# Nanobody substitutions against a bacterial DNA polymerase beta domain protein

Target, a DNA polymerase beta domain protein region: MERKIIKEVIERVLKSAGVEIDKLILFGSRARGDYKKYSDWDLLIVTKKGLSRKERQKLAHLIRKELAEYFIDGDIIIKSEEEIQKRKDVIGSIIKSAVKEGVIL

Starting nanobody: QVQLVETGGGLVQAGGSLRLSCATSGFDVDFSLTGWYRQAPGKERELVASIHILGSTDYADSVKGRFTISRDNAKNTISLEMNSLKPDDTAVYYCNIKLVSGRNKQNWGQGTQVTVSS

This is the structural model for those sequences.
């Protein structure tokens, strides 16, 4: 099942990077069940500590590359626990949407 | 085809220094978990030092303060600078790469012998 593959890939990459994960949230159409055949997998990775923009870009690149080997198109957002707390109630934010309708994997 | 070639081993007296080098090919060291392991006769292979993908390092307690791991992305090399060597550091030292791919977990070199005489 794609959800199991996604979890395994993300955990492997973050462990190899020395980054501790708090939780992994699937959101968007794949979480709601109203996706189309080629819909992206919208993924929010919540880390325990903050990462720089360059660090987040490097990890997202690696995760997308590894998921592509399984024919999974991932749209990756990486945020810390602190960033999530600041943004979870902001109207119109992707963070609020992911927290409200997401599925923890 | 991932290839790893260790160099720089040899015989050294206690208190001396050595610098090990690992030439790599077939992948980008900047995007891999890389490290050095060692194996003494009759013992299991143990981690000596590693560099995570984002650049943080880990060291075995027995080598902290004496050994330094580094990588040079432009040259695709991983190095281990060993200072204040002790007879207990005698072992075959192996360069190791852990790819993030689910099919290729670890790749090992042939090793280089380090012998520390008292």
């Amino acid at each position: 099942m794609e959800r199991k593959i996604i979890k395994e890939v993300i955990e492997r990459v973050l462990k190899s990077a020395g980054v501790e994960i708090d939780k992994l949230i699937l959101f968007g159409s794949r979480a709601r069940g109203d996706y189309k055949k080629y819909s992206d997998w919208d993924l929010l990775i919540v880390t325990k500590k903050g990462l720089s923009r360059k660090e987040r870009q490097k990890l997202a690149h690696l995760i997308r590359k590894e998921l592509a080997e399984y024919f999974i198109d991932g749209d990756i957002i990486i945020k810390s626990e602190e960033e999530i707390q600041k943004r979870k109630d902001v109207i119109g934010s992707i963070i609020k949407s992911a927290v409200k309708e997401g599925v923890i994997l | 085809q991932v290839q790893l070639v260790e160099t720089g081993g040899g015989l050294v007296q206690a208190g001396g220094s050595l610098r090990l080098s690992c030439a790599t090919s077939g992948f980008d060291v900047d995007f891999s978990l890389t490290g050095w392991y060692r194996q003494a006769p009759g013992k299991e292979r143990e981690l000596v030092a590693s560099i995570h993908i984002l650049g943080s390092t880990d060291y075995a307690d027995s080598v902290k303060g004496r050994f330094t791991i580094s990588r040079d992305n432009a040259k695709n090399t991983i190095s281990l600078e060993m200072n204040s060597l002790k007879p207990d550091d005698t072992a075959v030292y192996y360069c190791n790469i852990k790819l993030v791919s689910g099919r290729n977990k670890q790749n090992w070199g042939q090793g280089t012998q380090v012998t520390v005489s008292s």

The site spanned two helical stretches of the target, R12 to A17 and E55 to E69, plus loop residues G18, V19 and L51. It offered nonpolar surface at A17, L59 and L62 among charged side chains, and all three nanobody CDRs reached it. Numbering is sequential along each chain, not by an antibody scheme.

No experiment backs these structures or binding outcomes; all are predictions. Each mutant was made from the working design, the best so far, and substitutions were carried forward only where stated.

## 1. S56G

S56 in the binder's CDR2, which only grazed target A17, became glycine. Predicted affinity was lower. The mutant had no reliable placement on the target. So slight a contact hardly explains this, though glycine may have loosened the loop.

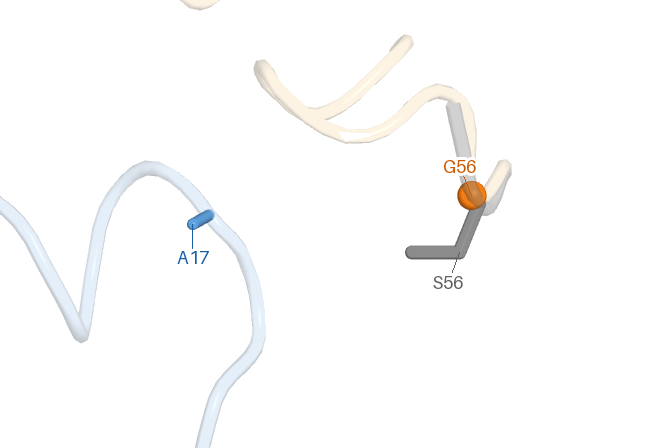
S56G beside target A17, with the old side chain gray, the new residue orange and target residues blue. Throughout, dashed lines are the polar contacts of just the one model drawn; the text follows the consensus of the predictions, so the two can differ.

## 2. L54T

Threonine replaced L54 of CDR2, which lay against target A17, E55 and L59. The substitution was computed to be unfavorable, and the binding mode became uncertain. A shorter, more polar side chain probably covered this patch less well.

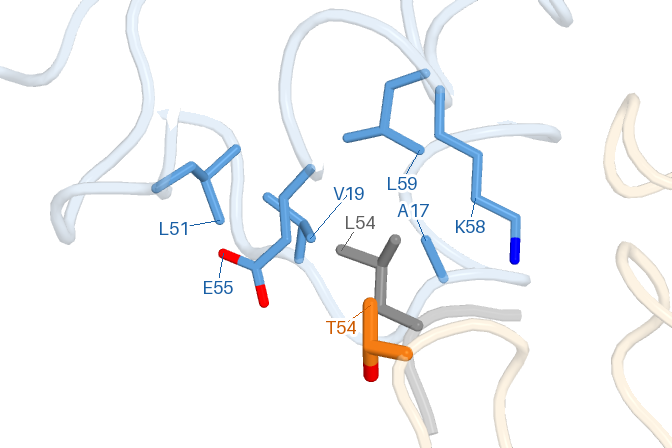
L54T overlaid on the earlier pose, with target A17, E55 and L59.

## 3. H52N

H52 in CDR2, resting on target S16, A17 and G18, was changed to asparagine. Predicted affinity was about the same, and histidine stayed.

N52 touched target A17 and hydrogen-bonded to its backbone. Binder F31 gained contact with target H61, and binder V100 with target L62. However, binder L33 left target S16, and binder I53 lost both its backbone bond to S16 and its contact with L62. These changes may have cancelled out.

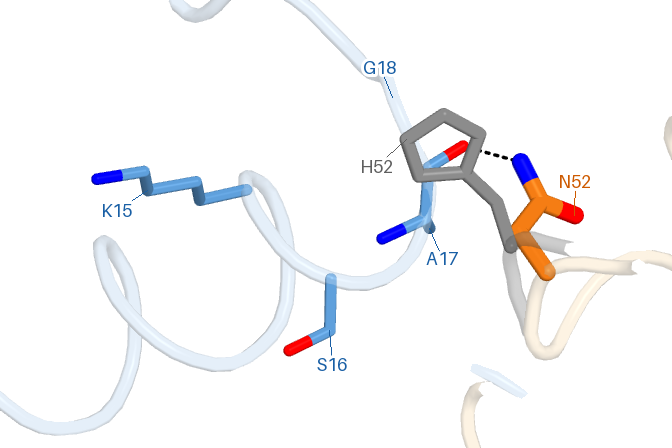
H52N with target K15, S16, A17 and G18.

## 4. I53F and V100L

This mutant paired I53F in CDR2 with V100L in CDR3. I53 had nestled among target S16, A17, K58 and L62, its backbone hydrogen-bonded to S16 and K58. V100 had touched target V13 and bonded to R12 through its backbone. The pair was computed to be unfavorable. No dependable complex emerged; either larger side chain could have crowded the interface.

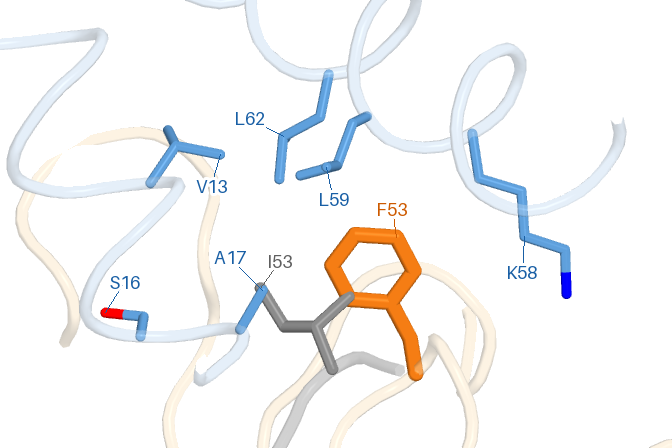
I53F among target S16, A17, K58 and L62.

## 5. L33N

L33 of CDR1, which leaned on target S16, became asparagine. Predicted affinity fell, and new contacts could not be assigned. The two residues are similar in size, suggesting that leucine's nonpolar character mattered.

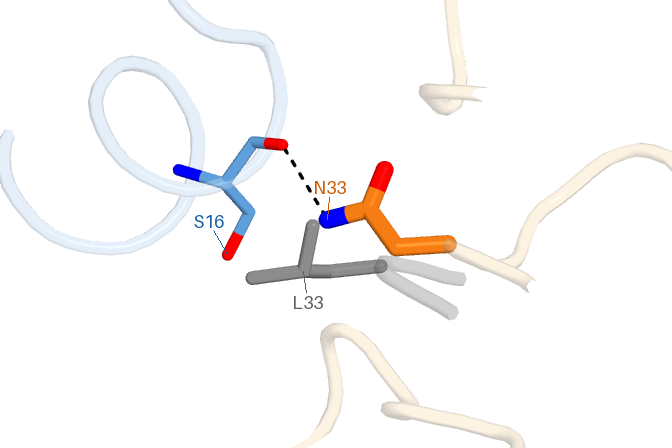
L33N next to target S16.

## 6. V100G

V100G removed the CDR3 side chain that met target V13, beside the backbone bond to target R12. This was computed to be unfavorable, leaving the nanobody's position unresolved. Lost nonpolar contact and a more flexible loop were both plausible causes.

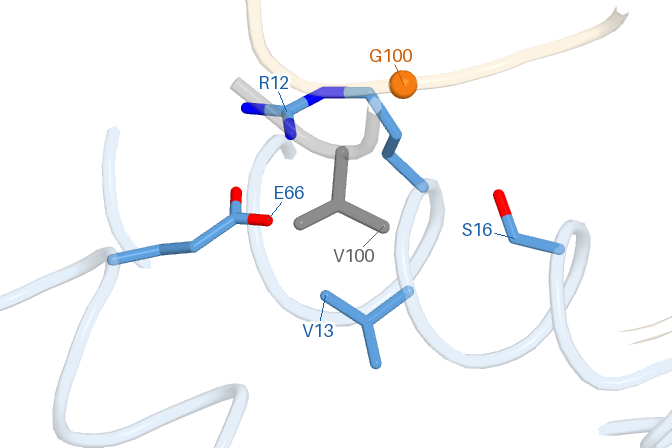
V100G with target R12, V13, S16 and E66.

## 7. S56F

Phenylalanine took the place of binder S56, at the fringe of target A17. The mutant had lower predicted affinity and no trustworthy binding geometry. Since glycine had also fared poorly, a small polar side chain may have suited the shape of CDR2.

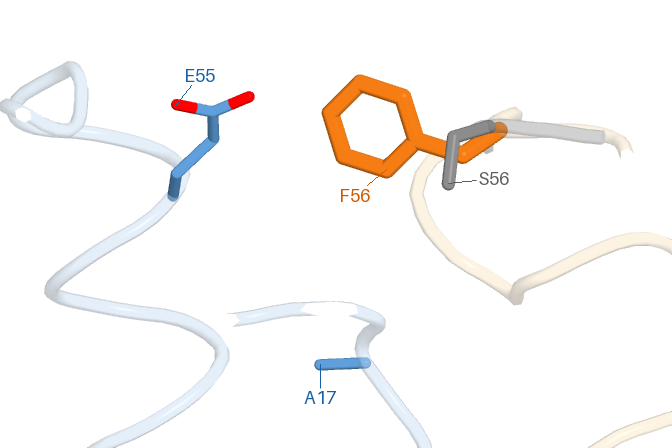
S56F overlaid on the earlier pose, with target A17 and E55.

## 8. V100N

Binder V100, adjoining target R12 and V13, became asparagine. The change was computed to be unfavorable, with no settled orientation. Together with V100G, it suggested that valine's branched, nonpolar side chain helped to seat CDR3.

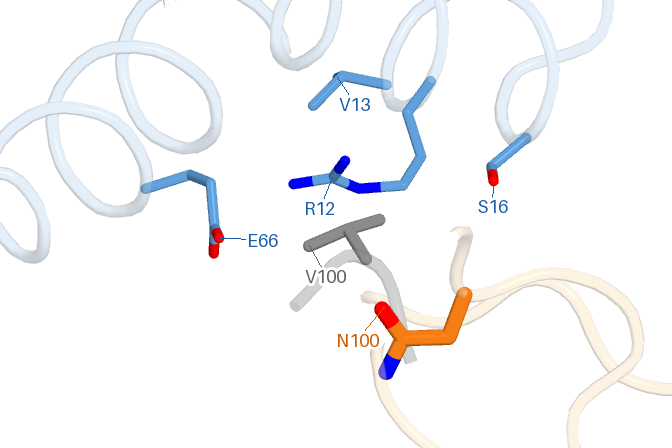
V100N overlaid on the earlier pose, near target R12 and V13.

## 9. V100Y and S101R

V100Y and S101R altered neighboring CDR3 residues. Valine had contacted target R12 and V13, while serine only brushed R12 and E66. Predicted affinity was lower, and the complex was too uncertain to interpret. Added bulk may have interfered, but neither substitution was isolated.

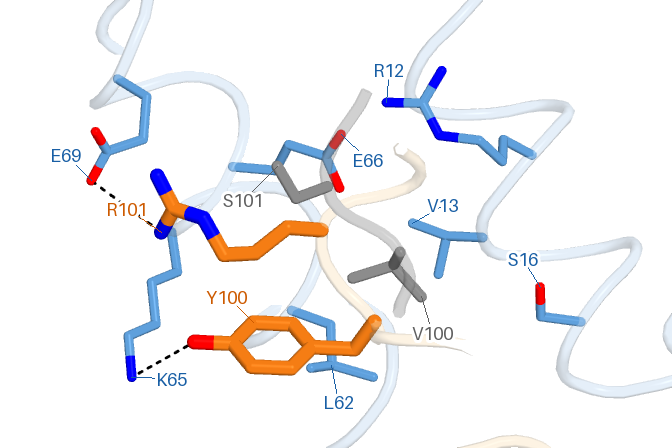
V100Y and S101R near target R12, V13, E66 and E69.

## 10. I53V

I53V trimmed one carbon from the binder side chain lying among target S16, A17, K58 and L62. It was computed to be unfavorable. No firm placement resulted, perhaps because isoleucine's full length was needed to bridge the two helices.

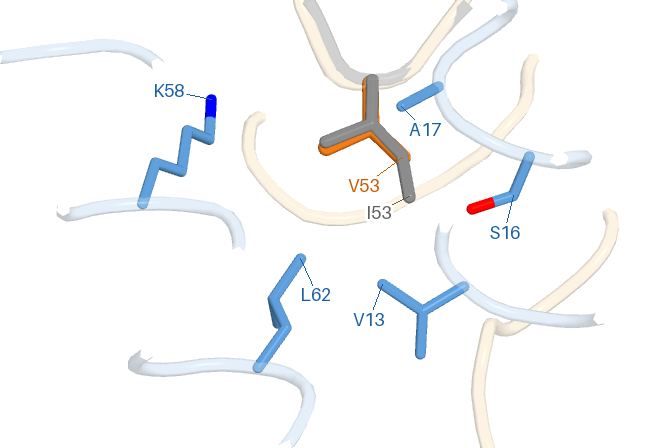
I53V among target S16, A17, K58 and L62.

## 11. I53D

Aspartate replaced the same I53, bringing a negative charge near target A17, K58 and L62. Predicted affinity dropped, and the binding mode was undefined. Burying a carboxylate probably cost more than any attraction to K58 could repay.

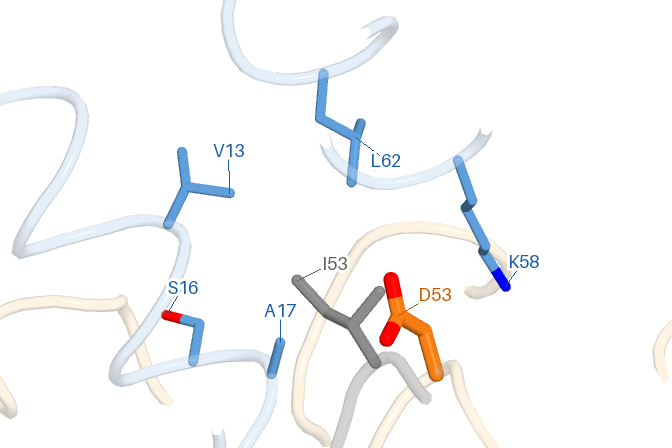
I53D overlaid on the earlier pose, with target A17, K58 and L62.

## 12. L54E

Binder L54, which covered target A17, E55 and L59, became glutamate. The substitution was computed to be unfavorable and gave no reliable structure of the complex. As with threonine, nonpolar contact was probably lost, and E55 may also have repelled the new charge.

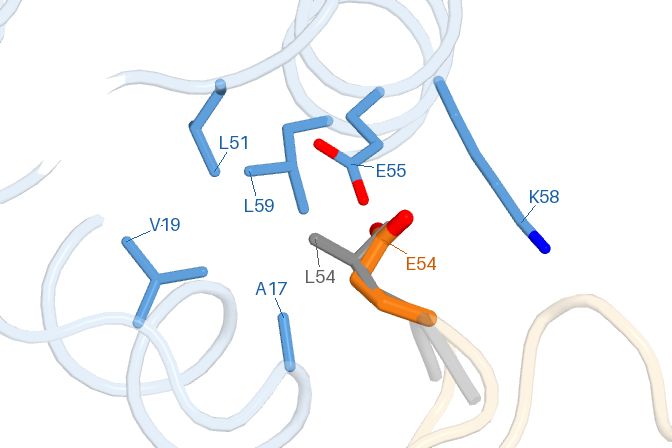
L54E overlaid on the earlier pose, with target A17, E55 and L59.

## 13. K98L

K98 in CDR3, which had no persistent contact with the target, became leucine. Predicted affinity was higher, and K98L entered the working design.

L98 made no lasting contact either. Elsewhere, binder L99 now met target K15 and S16, and binder F31 reached target H61. Binder I53 lost target L62, and binder G102 lost its backbone bond to target E66. The benefit was probably indirect, through a repositioning of CDR3.

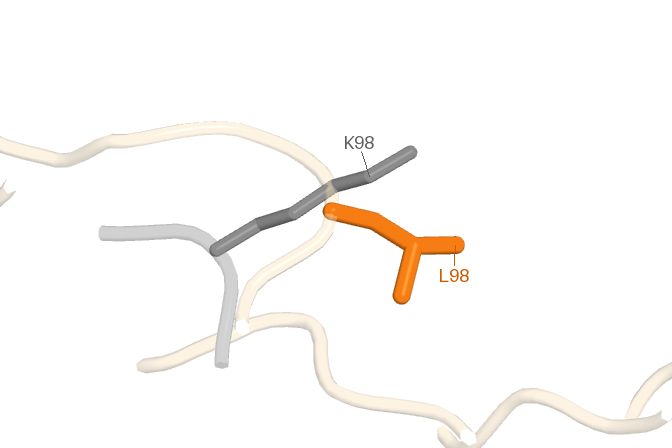
K98L, with no target residue close enough to draw.

## 14. H52T and S101K

H52T in CDR2 was combined with S101K in CDR3. In the working design, H52 touched target S16, A17 and G18, and S101 hydrogen-bonded to target E66. The pair was computed to be favorable, and both were carried forward.

T52 touched only A17. K101 lay along target R12 and E66 and formed a salt bridge with E69. Lysine's reach to that acidic residue was a plausible source of the gain, although its share could not be separated from threonine's.

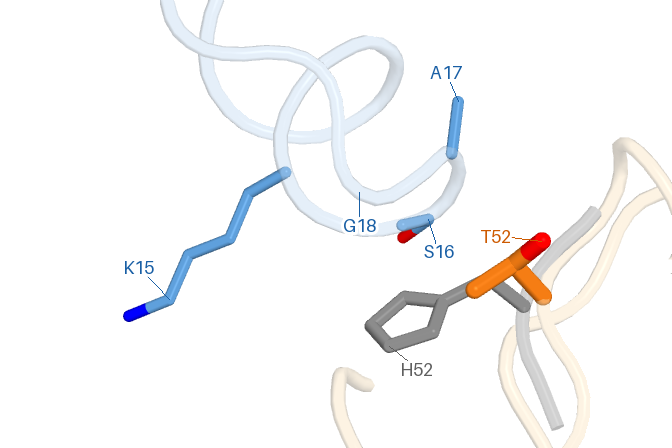
H52T with target K15, S16, A17 and G18.

## 15. L33I and L54A

Two binder leucines were changed: L33I opposite target S16, and L54A opposite target A17, E55 and L59. Predicted affinity was far lower, with no credible docking arrangement. Losing most of L54's side chain fitted the earlier results there, but altered branching at position 33 could also have contributed.

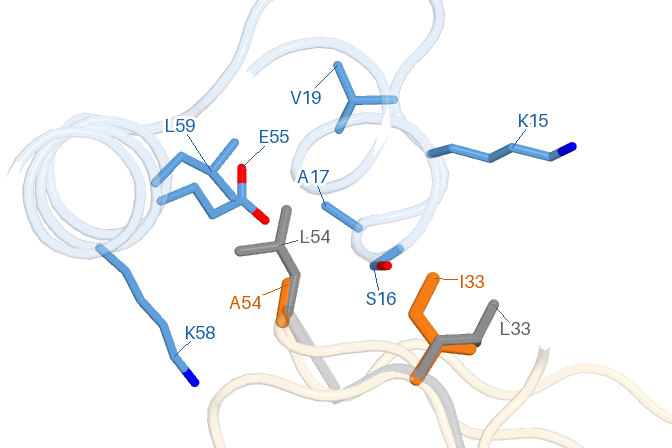
L33I and L54A overlaid on the earlier pose, with target S16, A17, E55 and L59.

## 16. L33R

Arginine replaced binder L33, still resting against target S16. This was computed to be strongly unfavorable. R33 kept that contact and added a hydrogen bond to the backbone of target K15, so the contacts alone did not explain the loss. As with asparagine, a polar group may have been a poor substitute for leucine.

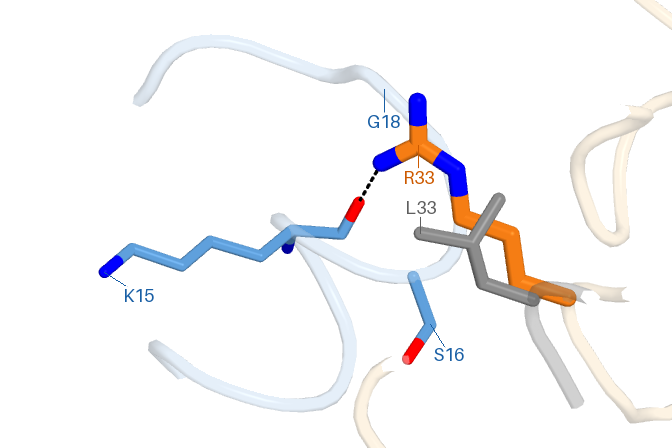
L33R with target K15, S16 and G18.

## 17. F31D

F31 of CDR1, whose ring lay against target K58, H61 and L62, became aspartate. Predicted affinity rose, and F31D joined the working design.

D31 retained only L62. Binder I53 regained target L62 and binder L99 reached target R12, while binder D30 lost its salt bridge to target K58. Removing the ring may have let the other loops settle closer; D31 itself formed no salt bridge.

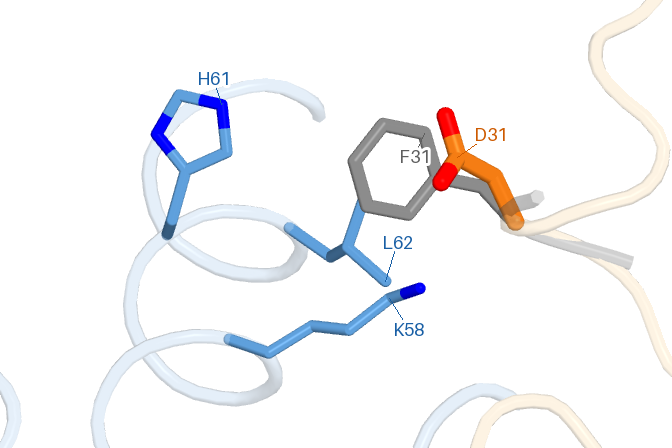
F31D with target K58, H61 and L62.

## The final design and what the predictions favor

The best design carried F31D, H52T, K98L and S101K. Its predicted affinity was far higher than that of the start, and its interface was modelled with confidence.

Final nanobody: QVQLVETGGGLVQAGGSLRLSCATSGFDVDDSLTGWYRQAPGKERELVASITILGSTDYADSVKGRFTISRDNAKNTISLEMNSLKPDDTAVYYCNILLVKGRNKQNWGQGTQVTVSS

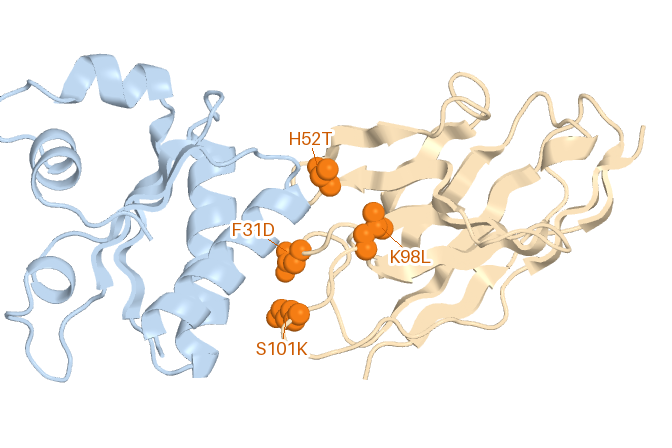
The final complex, with the target pale blue, the binder pale orange and side chains changed from the start as orange spheres.

The predictions favor an aliphatic center on the binder: I53 between target A17 and L62, with its backbone bonded to S16; L54 against target A17, E55 and L59; and L33 over target S16. They argue against shortening I53 or L54, and against polar or charged residues at any of the three. They also favor retaining binder S56 and V100, although neither held a steady contact in the final complex.

Around that center, the predictions favor aspartate over phenylalanine at binder position 31, and leucine over lysine at 98, next to the L99 that meets target R12 and K15. They also favor, as a pair, a compact threonine at 52 and a lysine at 101 that reaches target E69.